Side-chain swaps in a nanobody designed against an Agathobacter rectalis DUF3848 protein

Target, the DUF3848 domain-containing protein (possibly a single domain of it): MDENVIEIKKQVRKVIELLEQRIILEPNRPILKTLYDRYMKAEEIISSNEDISKIMISGGCRAYLDAFSDYMNPLLGEMDKAEKMLSNLKK

Starting nanobody, numbered sequentially along the chain: QVQLQESGGGLVQAGGSLRLSCAASGNISNIRVYGWYRQAPGKEREFVAGIYRTILLYADSVKGRFTISRDNAKNTVYLQMNSLKPEDTAVYYCAAFDGRIIDLYWGQGTQVTVSS

In silico complex, binder last:
């Protein structure tokens, strides 16, 4: 597995773990479950060596900020890192 | 399928203590986070405490009074409730997040009543 692909897999997993914590805190916020689904699918695509162009995590930070105002939240920061890593891989 | 069974509720005087238990069974190997919630009459269900591996999460209203813990050998999550107040009166629910269905399993609840 390419080193850059290994690093994005780690970052995707980190976001998944933060989302699990946030979902238990706020189980009635459907955007958190939507983001969870996107990141779980991203991890599956990477683990199956599928085409990374199928990964659909881009726009997640915008979706988060449309629903929440805590722009300094660590979850938002880790999602931003994941989206930037994906953008760099697609270049 | 995941089953959650709460126990340990009851009637207690203000200032007293109770320990709630949540026994988890079924296909629980993928469950990484458990939580306790409560619902008072006429109110929405609210988060009380959560446990994710070694990370412990508490609502502000219970910090310093309640302690969540887990016994992995027994697949049981506990809520130690100290310095109980009448406003802690509620049905307490255990929940587990299951990433396979992207939703929570819920127990049936246990009543806690704190008399003044």
């Amino acid at each position: 597995m390419d080193e850059n692909v290994i690093e994005i897999k780690k970052q995707v997993r980190k976001v998944i773990e933060l989302l699990e914590q946030r979902i238990i805190l706020e189980p009635n916020r459907p955007i958190l479950k939507t983001l969870y689904d996107r990141y779980m699918k991203a991890e599956e695509i990477i683990s199956s060596n599928e085409d990374i162009s199928k990964i659909m995590i881009s726009g997640g930070c915008r979706a988060y900020l449309d629903a929440f105002s805590d722009y300094m939240n660590p979850l938002l920061g880790e999602m931003d890192k994941a989206e930037k890593m994906l953008s760099n891989l697609k270049k | 399928q995941v089953q959650l069974q709460e126990s340990g509720g009851g009637l207690v005087q203000a200032g007293g203590s109770l320990r709630l238990s949540c026994a988890a069974s079924g296909n629980i190997s993928n469950i990484r986070v458990y939580g306790w919630y409560r619902q008072a009459p006429g109110k929405e269900r609210e988060f009380v405490a959560g446990i994710y591996r070694t990370i412990l999460l508490y609502a502000d209203s219970v910090k310093g009074r309640f302690t969540i813990s887990r016994d992995n050998a027994k697949n049981t999550v506990y809520l130690q409730m100290n310095s109980l107040k009448p406003e802690d009166t509620a049905v307490y629910y255990c929940a587990a997040f299951d990433g396979r269905i992207i939703d929570l399993y819920w127990g049936q609840g246990t009543q806690v009543t704190v008399s003044s």

The site was largely helical. Its nonpolar center comprised target I23, I24, L25 and the loop residue P27, bordered by E17, E20 and Q21 and by a second helical stretch bearing K33, Y36 and D37. All structures and binding outcomes described here are predictions, with no experimental measurements behind them.

In the starting model, binder V33, Y37 and F47 gathered around target I24, with Y37 hydrogen bonding to its backbone. From CDR2, Y52 hydrogen bonded to target E20 and R53 formed a salt bridge with target E17. CDR3 reached the second helical stretch, where I102 lay against target K33, Y36 and D37. Each mutant was made from, and compared with, the best design so far, termed the reference.

Under R32E, in CDR1, the predicted affinity moved sharply downward. Binder R32 had formed a salt bridge with target E20 while lying near the like-charged target R13. The mutant could not be placed reliably on the target. Glutamate might have complemented R13, but it probably turned the attraction to E20 into repulsion.

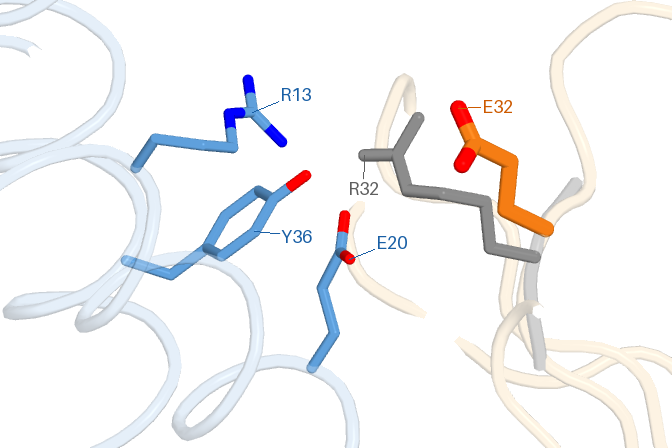
The R32E swap with target R13, E20 and Y36, showing the old side chain in gray, the new one in orange and target residues in blue. In every panel, a dashed line is a polar contact in that particular model; the description keeps to bonds found in a majority of the models.

Predicted affinity for the F97I mutant, altered in CDR3, fell steeply. The binder's phenylalanine had rested against target E20, I23 and Y36, whereas isoleucine yielded no dependable bound model. Hydrophobicity alone seemed insufficient here, perhaps because a short, branched side chain could not span the surface covered by the ring.

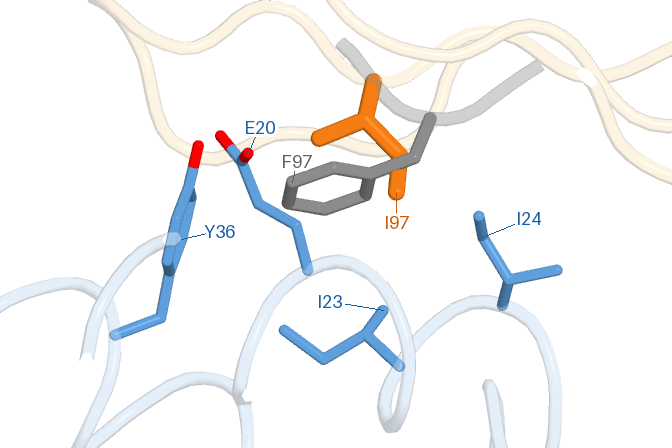
The F97I swap with target E20, I23, I24 and Y36.

For the binder carrying G99A and D103I, both in CDR3, modelled association was strongly disfavored relative to the reference. G99 had only grazed target Y36, D103 had formed a salt bridge with target K33, and the mutant's placement was uncertain. Loss of the charge pair was a plausible cause, although an effect of alanine on the loop could not be excluded.

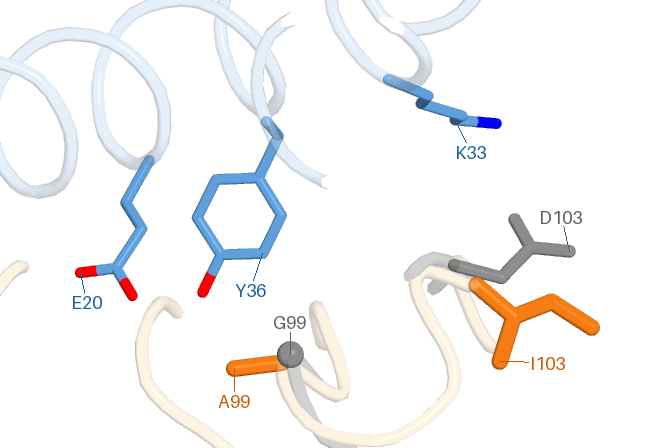
The G99A and D103I swaps with target E20, K33 and Y36.

With I101D, also in CDR3, the computed affinity moved far downward. Binder I101 had made no persistent contact with the target, yet the mutant had no reliable binding geometry. The contacts did not explain this result.

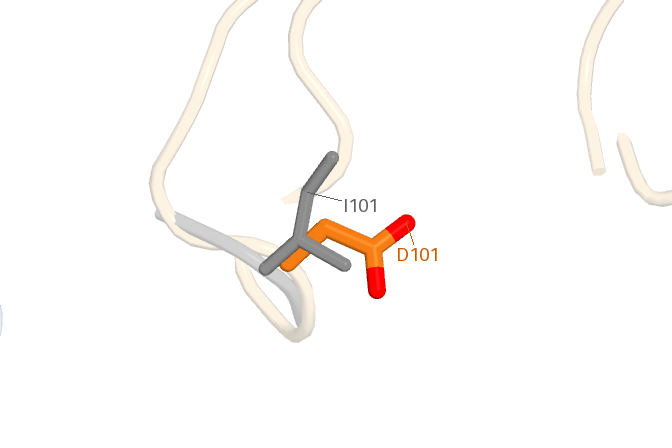
The I101D swap, with no target residue near enough to be drawn.

Predicted affinity for the CDR3 mutant combining I101L and L104I went down substantially. Position 101 stayed clear of the target. Where binder L104 had touched target P27, isoleucine also reached I23, but framework F47 lost its contact with target I24. The added contact may have come at the cost of a poorer fit nearby, though neither swap could be blamed individually.

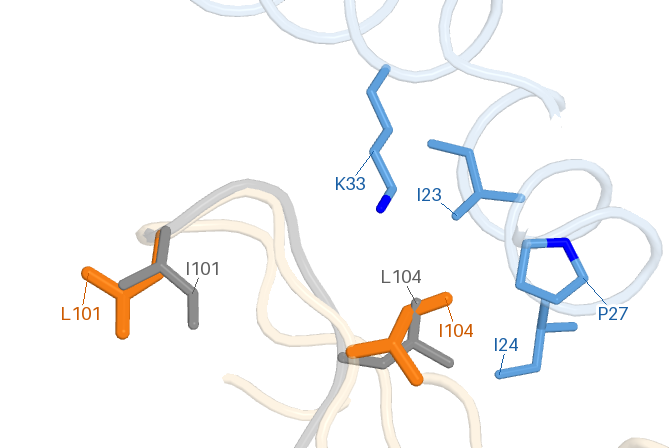
The I101L and L104I swaps with target I23, I24, P27 and K33.

With Y34W, in CDR1, association was predicted to be much less favorable than for the reference. Both tyrosine and tryptophan merely brushed target I24, and neighboring binder V33 gained a contact with target E20. These small changes did not account for the decline, which may have reflected poor accommodation of the larger ring within the nanobody.

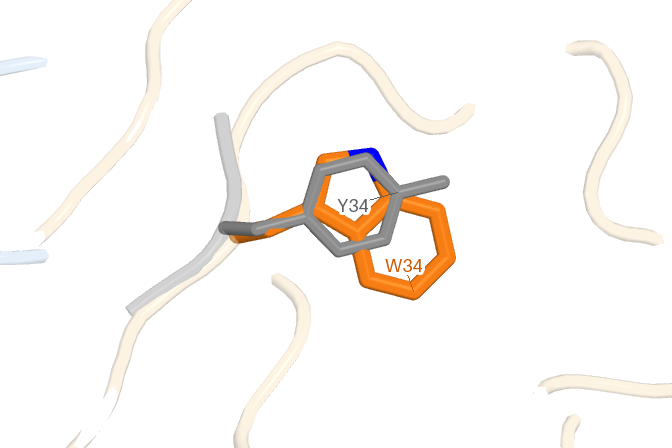
The Y34W swap, with no target residue within drawing distance.

Under G35W in CDR1 and Y52N in CDR2, the expected affinity moved downward. Tryptophan lay against target I24, which glycine had scarcely reached. Asparagine kept the hydrogen bond to target E20 but gave up the tyrosine's packing against E17, E20 and Q21. Binder V33 gained contact with target E20 and binder T54 hydrogen bonded to target E17, while binder R32 moved away from target R13 and binder Y37 lost target P27. The ring at 52 may have mattered beyond its hydrogen bond, but the swaps were not separated.

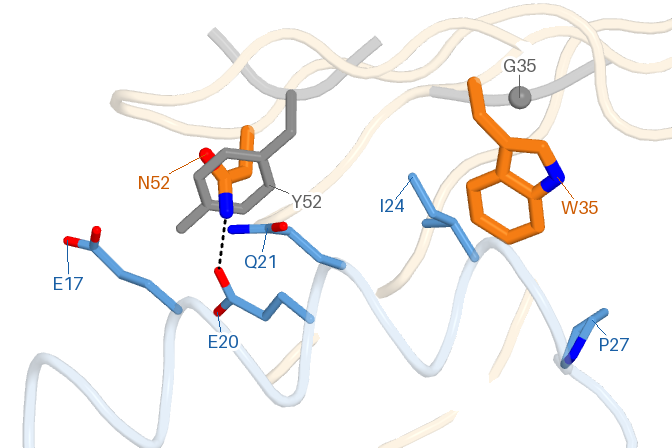
The G35W and Y52N swaps with target E17, E20, Q21, I24 and P27.

Predicted affinity for the mutant with V33K in CDR1 and F97L in CDR3 dropped sharply, and no trustworthy complex emerged. Binder V33 had sat against target I24, and binder F97 against target E20, I23 and Y36. Placing a charge beside a nonpolar residue or removing the ring could each have been responsible, the latter being consistent with F97I.

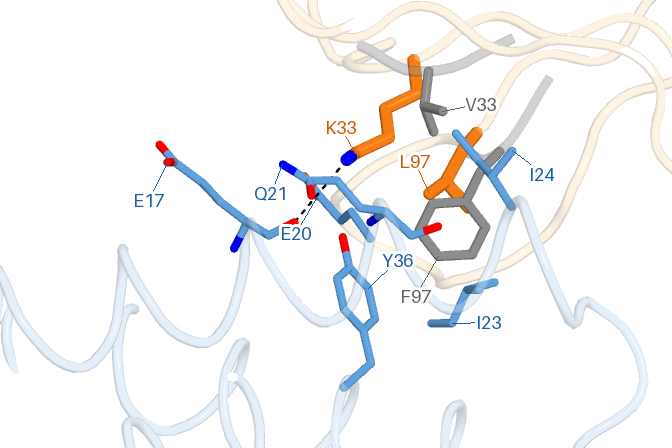
The V33K and F97L swaps with target E17, E20, Q21, I23, I24 and Y36.

For the binder carrying L57M, in CDR2, predicted association was favored over the reference. Leucine had contacted only target L25, whereas methionine kept that contact and extended to Q21 and I24. Its longer, flexible side chain probably followed the helix surface more closely while remaining nonpolar. This mutant became the reference.

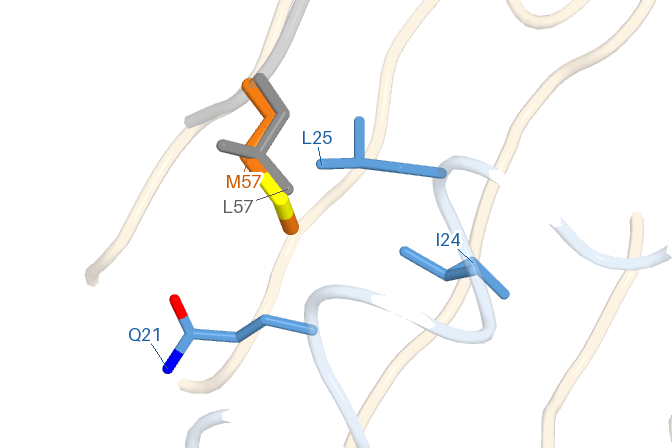
The L57M swap with target Q21, I24 and L25.

Under G99R and I101D, in CDR3, the computed affinity moved upward. Where glycine had offered almost no contact, arginine lay along target E20, formed a salt bridge with it and hydrogen bonded to target Y36. Binder D101 had no lasting target contact. Binder R32 gave up both its bridge to target E20 and its proximity to target R13, framework W106 gained target P27, and binder M57 lost target I24.

R99 thus appeared to take over the pairing with E20, without the nearby like charge that R32 had faced. Because I101D alone had been harmful in the starting design, arginine was the likelier source of the gain, but G99R was never tested by itself. Both swaps were carried into the new reference.

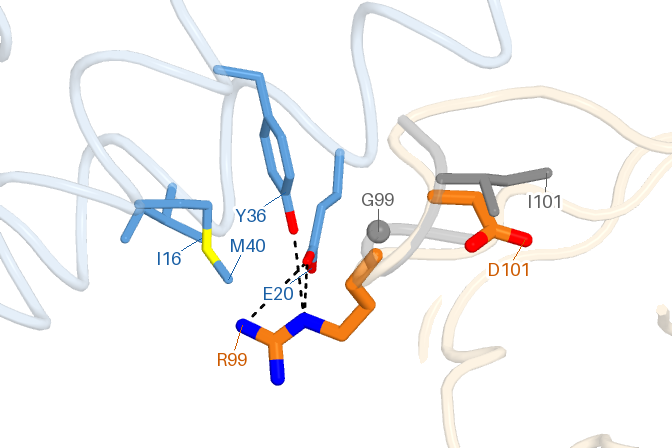
The G99R and I101D swaps with target I16, E20, Y36 and M40.

Predicted affinity for the G35V mutant, altered in CDR1, went down greatly. Valine made fuller contact with target I24 than glycine had, but binder Y37, M57 and F97 lost their packing against target I24, Q21 and I23, respectively. A side chain here may have displaced neighboring contacts. Size alone was not an explanation, since the earlier mutant containing the larger G35W had declined less, albeit alongside another swap and against a different reference.

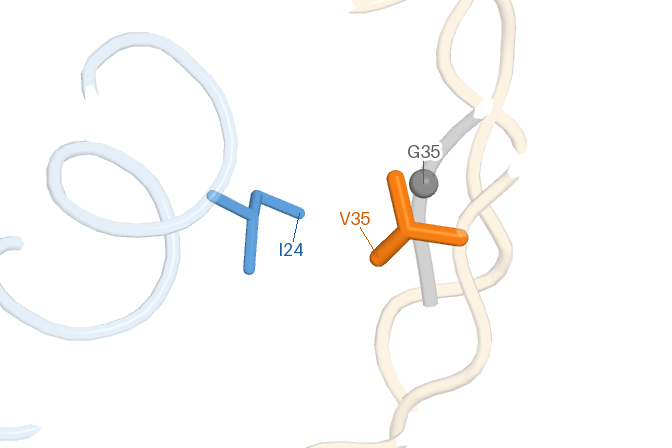
The G35V swap with target I24.

With L104F, in CDR3, modelled association was more favorable than for the reference. Leucine had touched only target P27, while phenylalanine covered I23, I24 and P27. Binder M57 regained target I24 but lost L25, and binder F97 lost target E20. The broad ring probably filled this nonpolar patch better than leucine or isoleucine. The swap was retained in the reference.

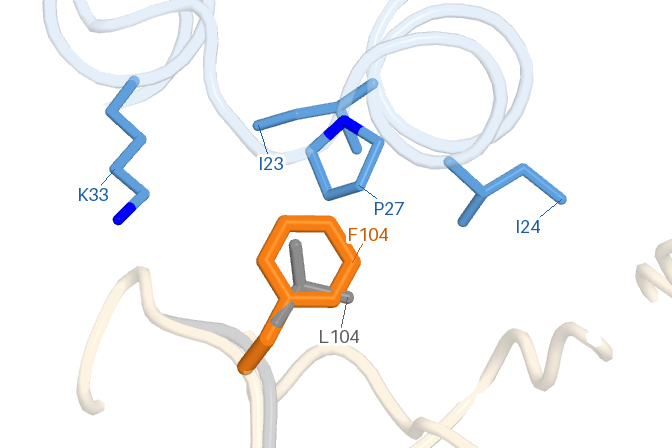
The L104F swap with target I23, I24, P27 and K33.

Under F97H, in CDR3, the predicted affinity moved steeply downward. Histidine kept the contact with target Y36 but lost I23. Binder R99 no longer hydrogen bonded to target Y36, binder I102 no longer touched it, and binder F104 lost target I24. Together with the isoleucine and leucine mutants, this suggested that position 97 needed a ring both large and nonpolar, which may also have supported the surrounding loop.

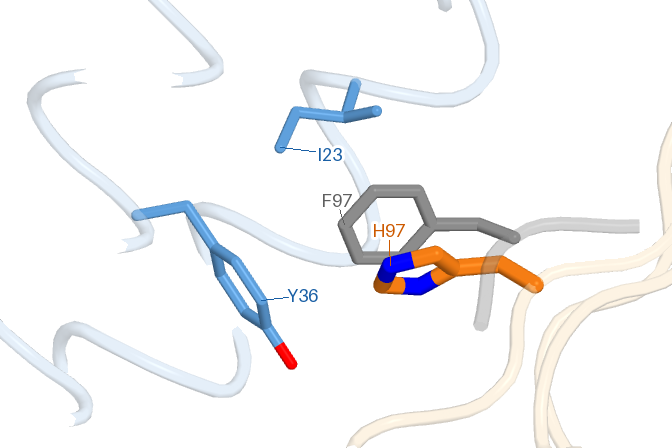
The F97H swap with target I23 and Y36.

Expected affinity for the CDR3 mutant with D103E and the reversion F104L went down. Glutamate preserved the charge but not the salt bridge to target K33, and leucine touched target I23 and P27 but not I24. Binder M57 and F97 recovered target L25 and E20, respectively, while binder R99 shifted its packing from target E20 to Y36. The reversion undid an earlier gain and might have sufficed for the decline, so the cost of the longer acid remained unresolved.

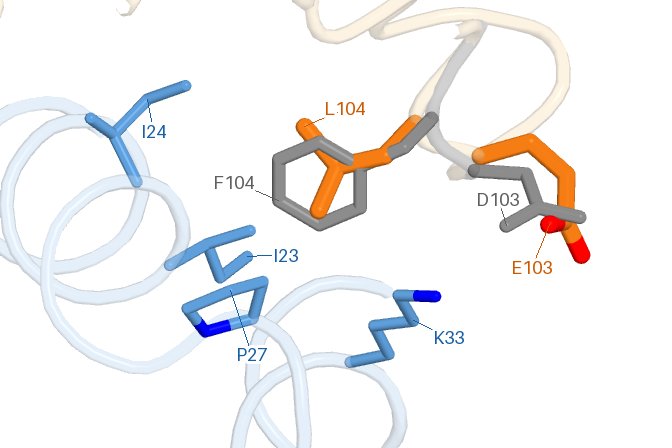
The D103E and F104L swaps with target I23, I24, P27 and K33.

For the binder carrying F104P, in CDR3, computed association was heavily disfavored relative to the reference. Proline retained none of the ring's contacts with target I23, I24 and P27. Binder F97 moved from target Y36 to P27, and binder I102 reached target I23. Binder R99 lost its packing on target E20 and exchanged its hydrogen bond to target Y36 for one involving backbone. Proline probably both vacated the patch and distorted the loop.

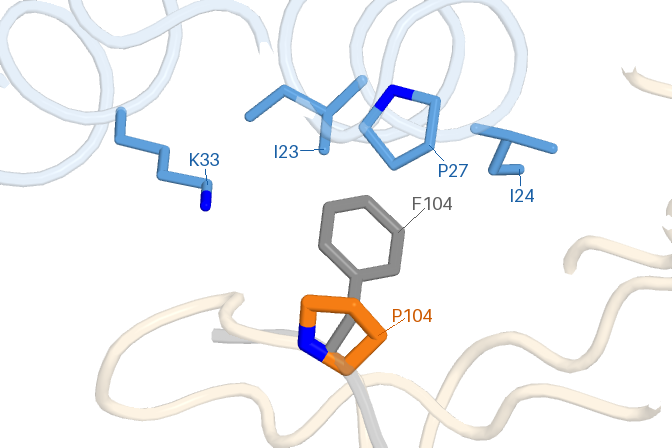
The F104P swap with target I23, I24, P27 and K33.

With G50L, in CDR2, the predicted affinity moved far downward. Glycine had only skimmed target I24, whereas leucine pressed against I24 and L25. Binder F47 and M57 both lost target I24, suggesting that the new side chain crowded out existing packing.

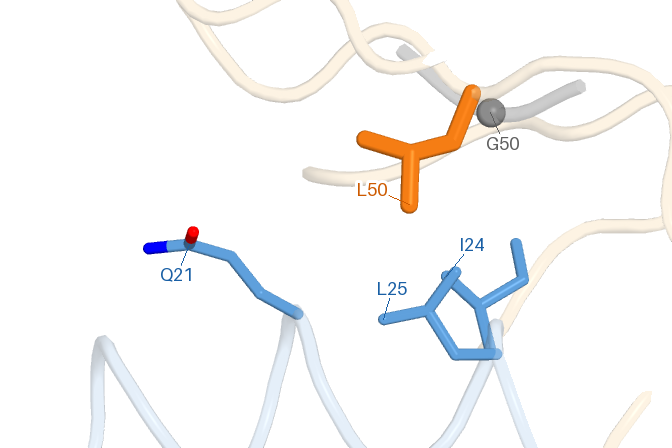
The G50L swap with target Q21, I24 and L25.

The best design overall carried L57M, G99R, I101D and L104F. It had a confidently modelled interface and was predicted to bind far better than the starting nanobody.

Final nanobody: QVQLQESGGGLVQAGGSLRLSCAASGNISNIRVYGWYRQAPGKEREFVAGIYRTILMYADSVKGRFTISRDNAKNTVYLQMNSLKPEDTAVYYCAAFDRRDIDFYWGQGTQVTVSS

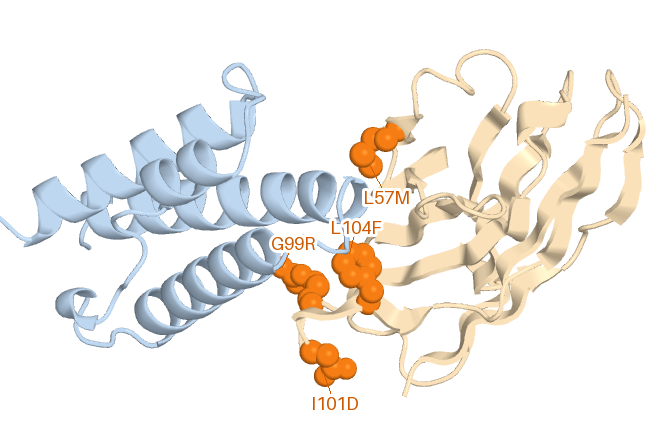
The final complex, with the target in pale blue, the binder in pale orange and side chains differing from the start as orange spheres.

Taken together, the predictions favored close nonpolar coverage of target I23, I24, L25 and P27. This came from phenylalanines at binder positions 97 and 104 and a flexible methionine at 57, supported by V33, Y37, F47 and W106. Around that center, the favored design paired binder R99 with target E20 and Y36, binder R53 with target E17, and the short acid at binder 103 with target K33. It also kept the ring of Y52 along the first helical stretch and I102 against the second.

The predictions argued against smaller or more polar residues at binder 97, proline at 104, glutamate at 32 and tryptophan at 34. They also favored leaving glycine at 35 and 50, where added side chains reached target I24 but were accompanied by lost contacts elsewhere.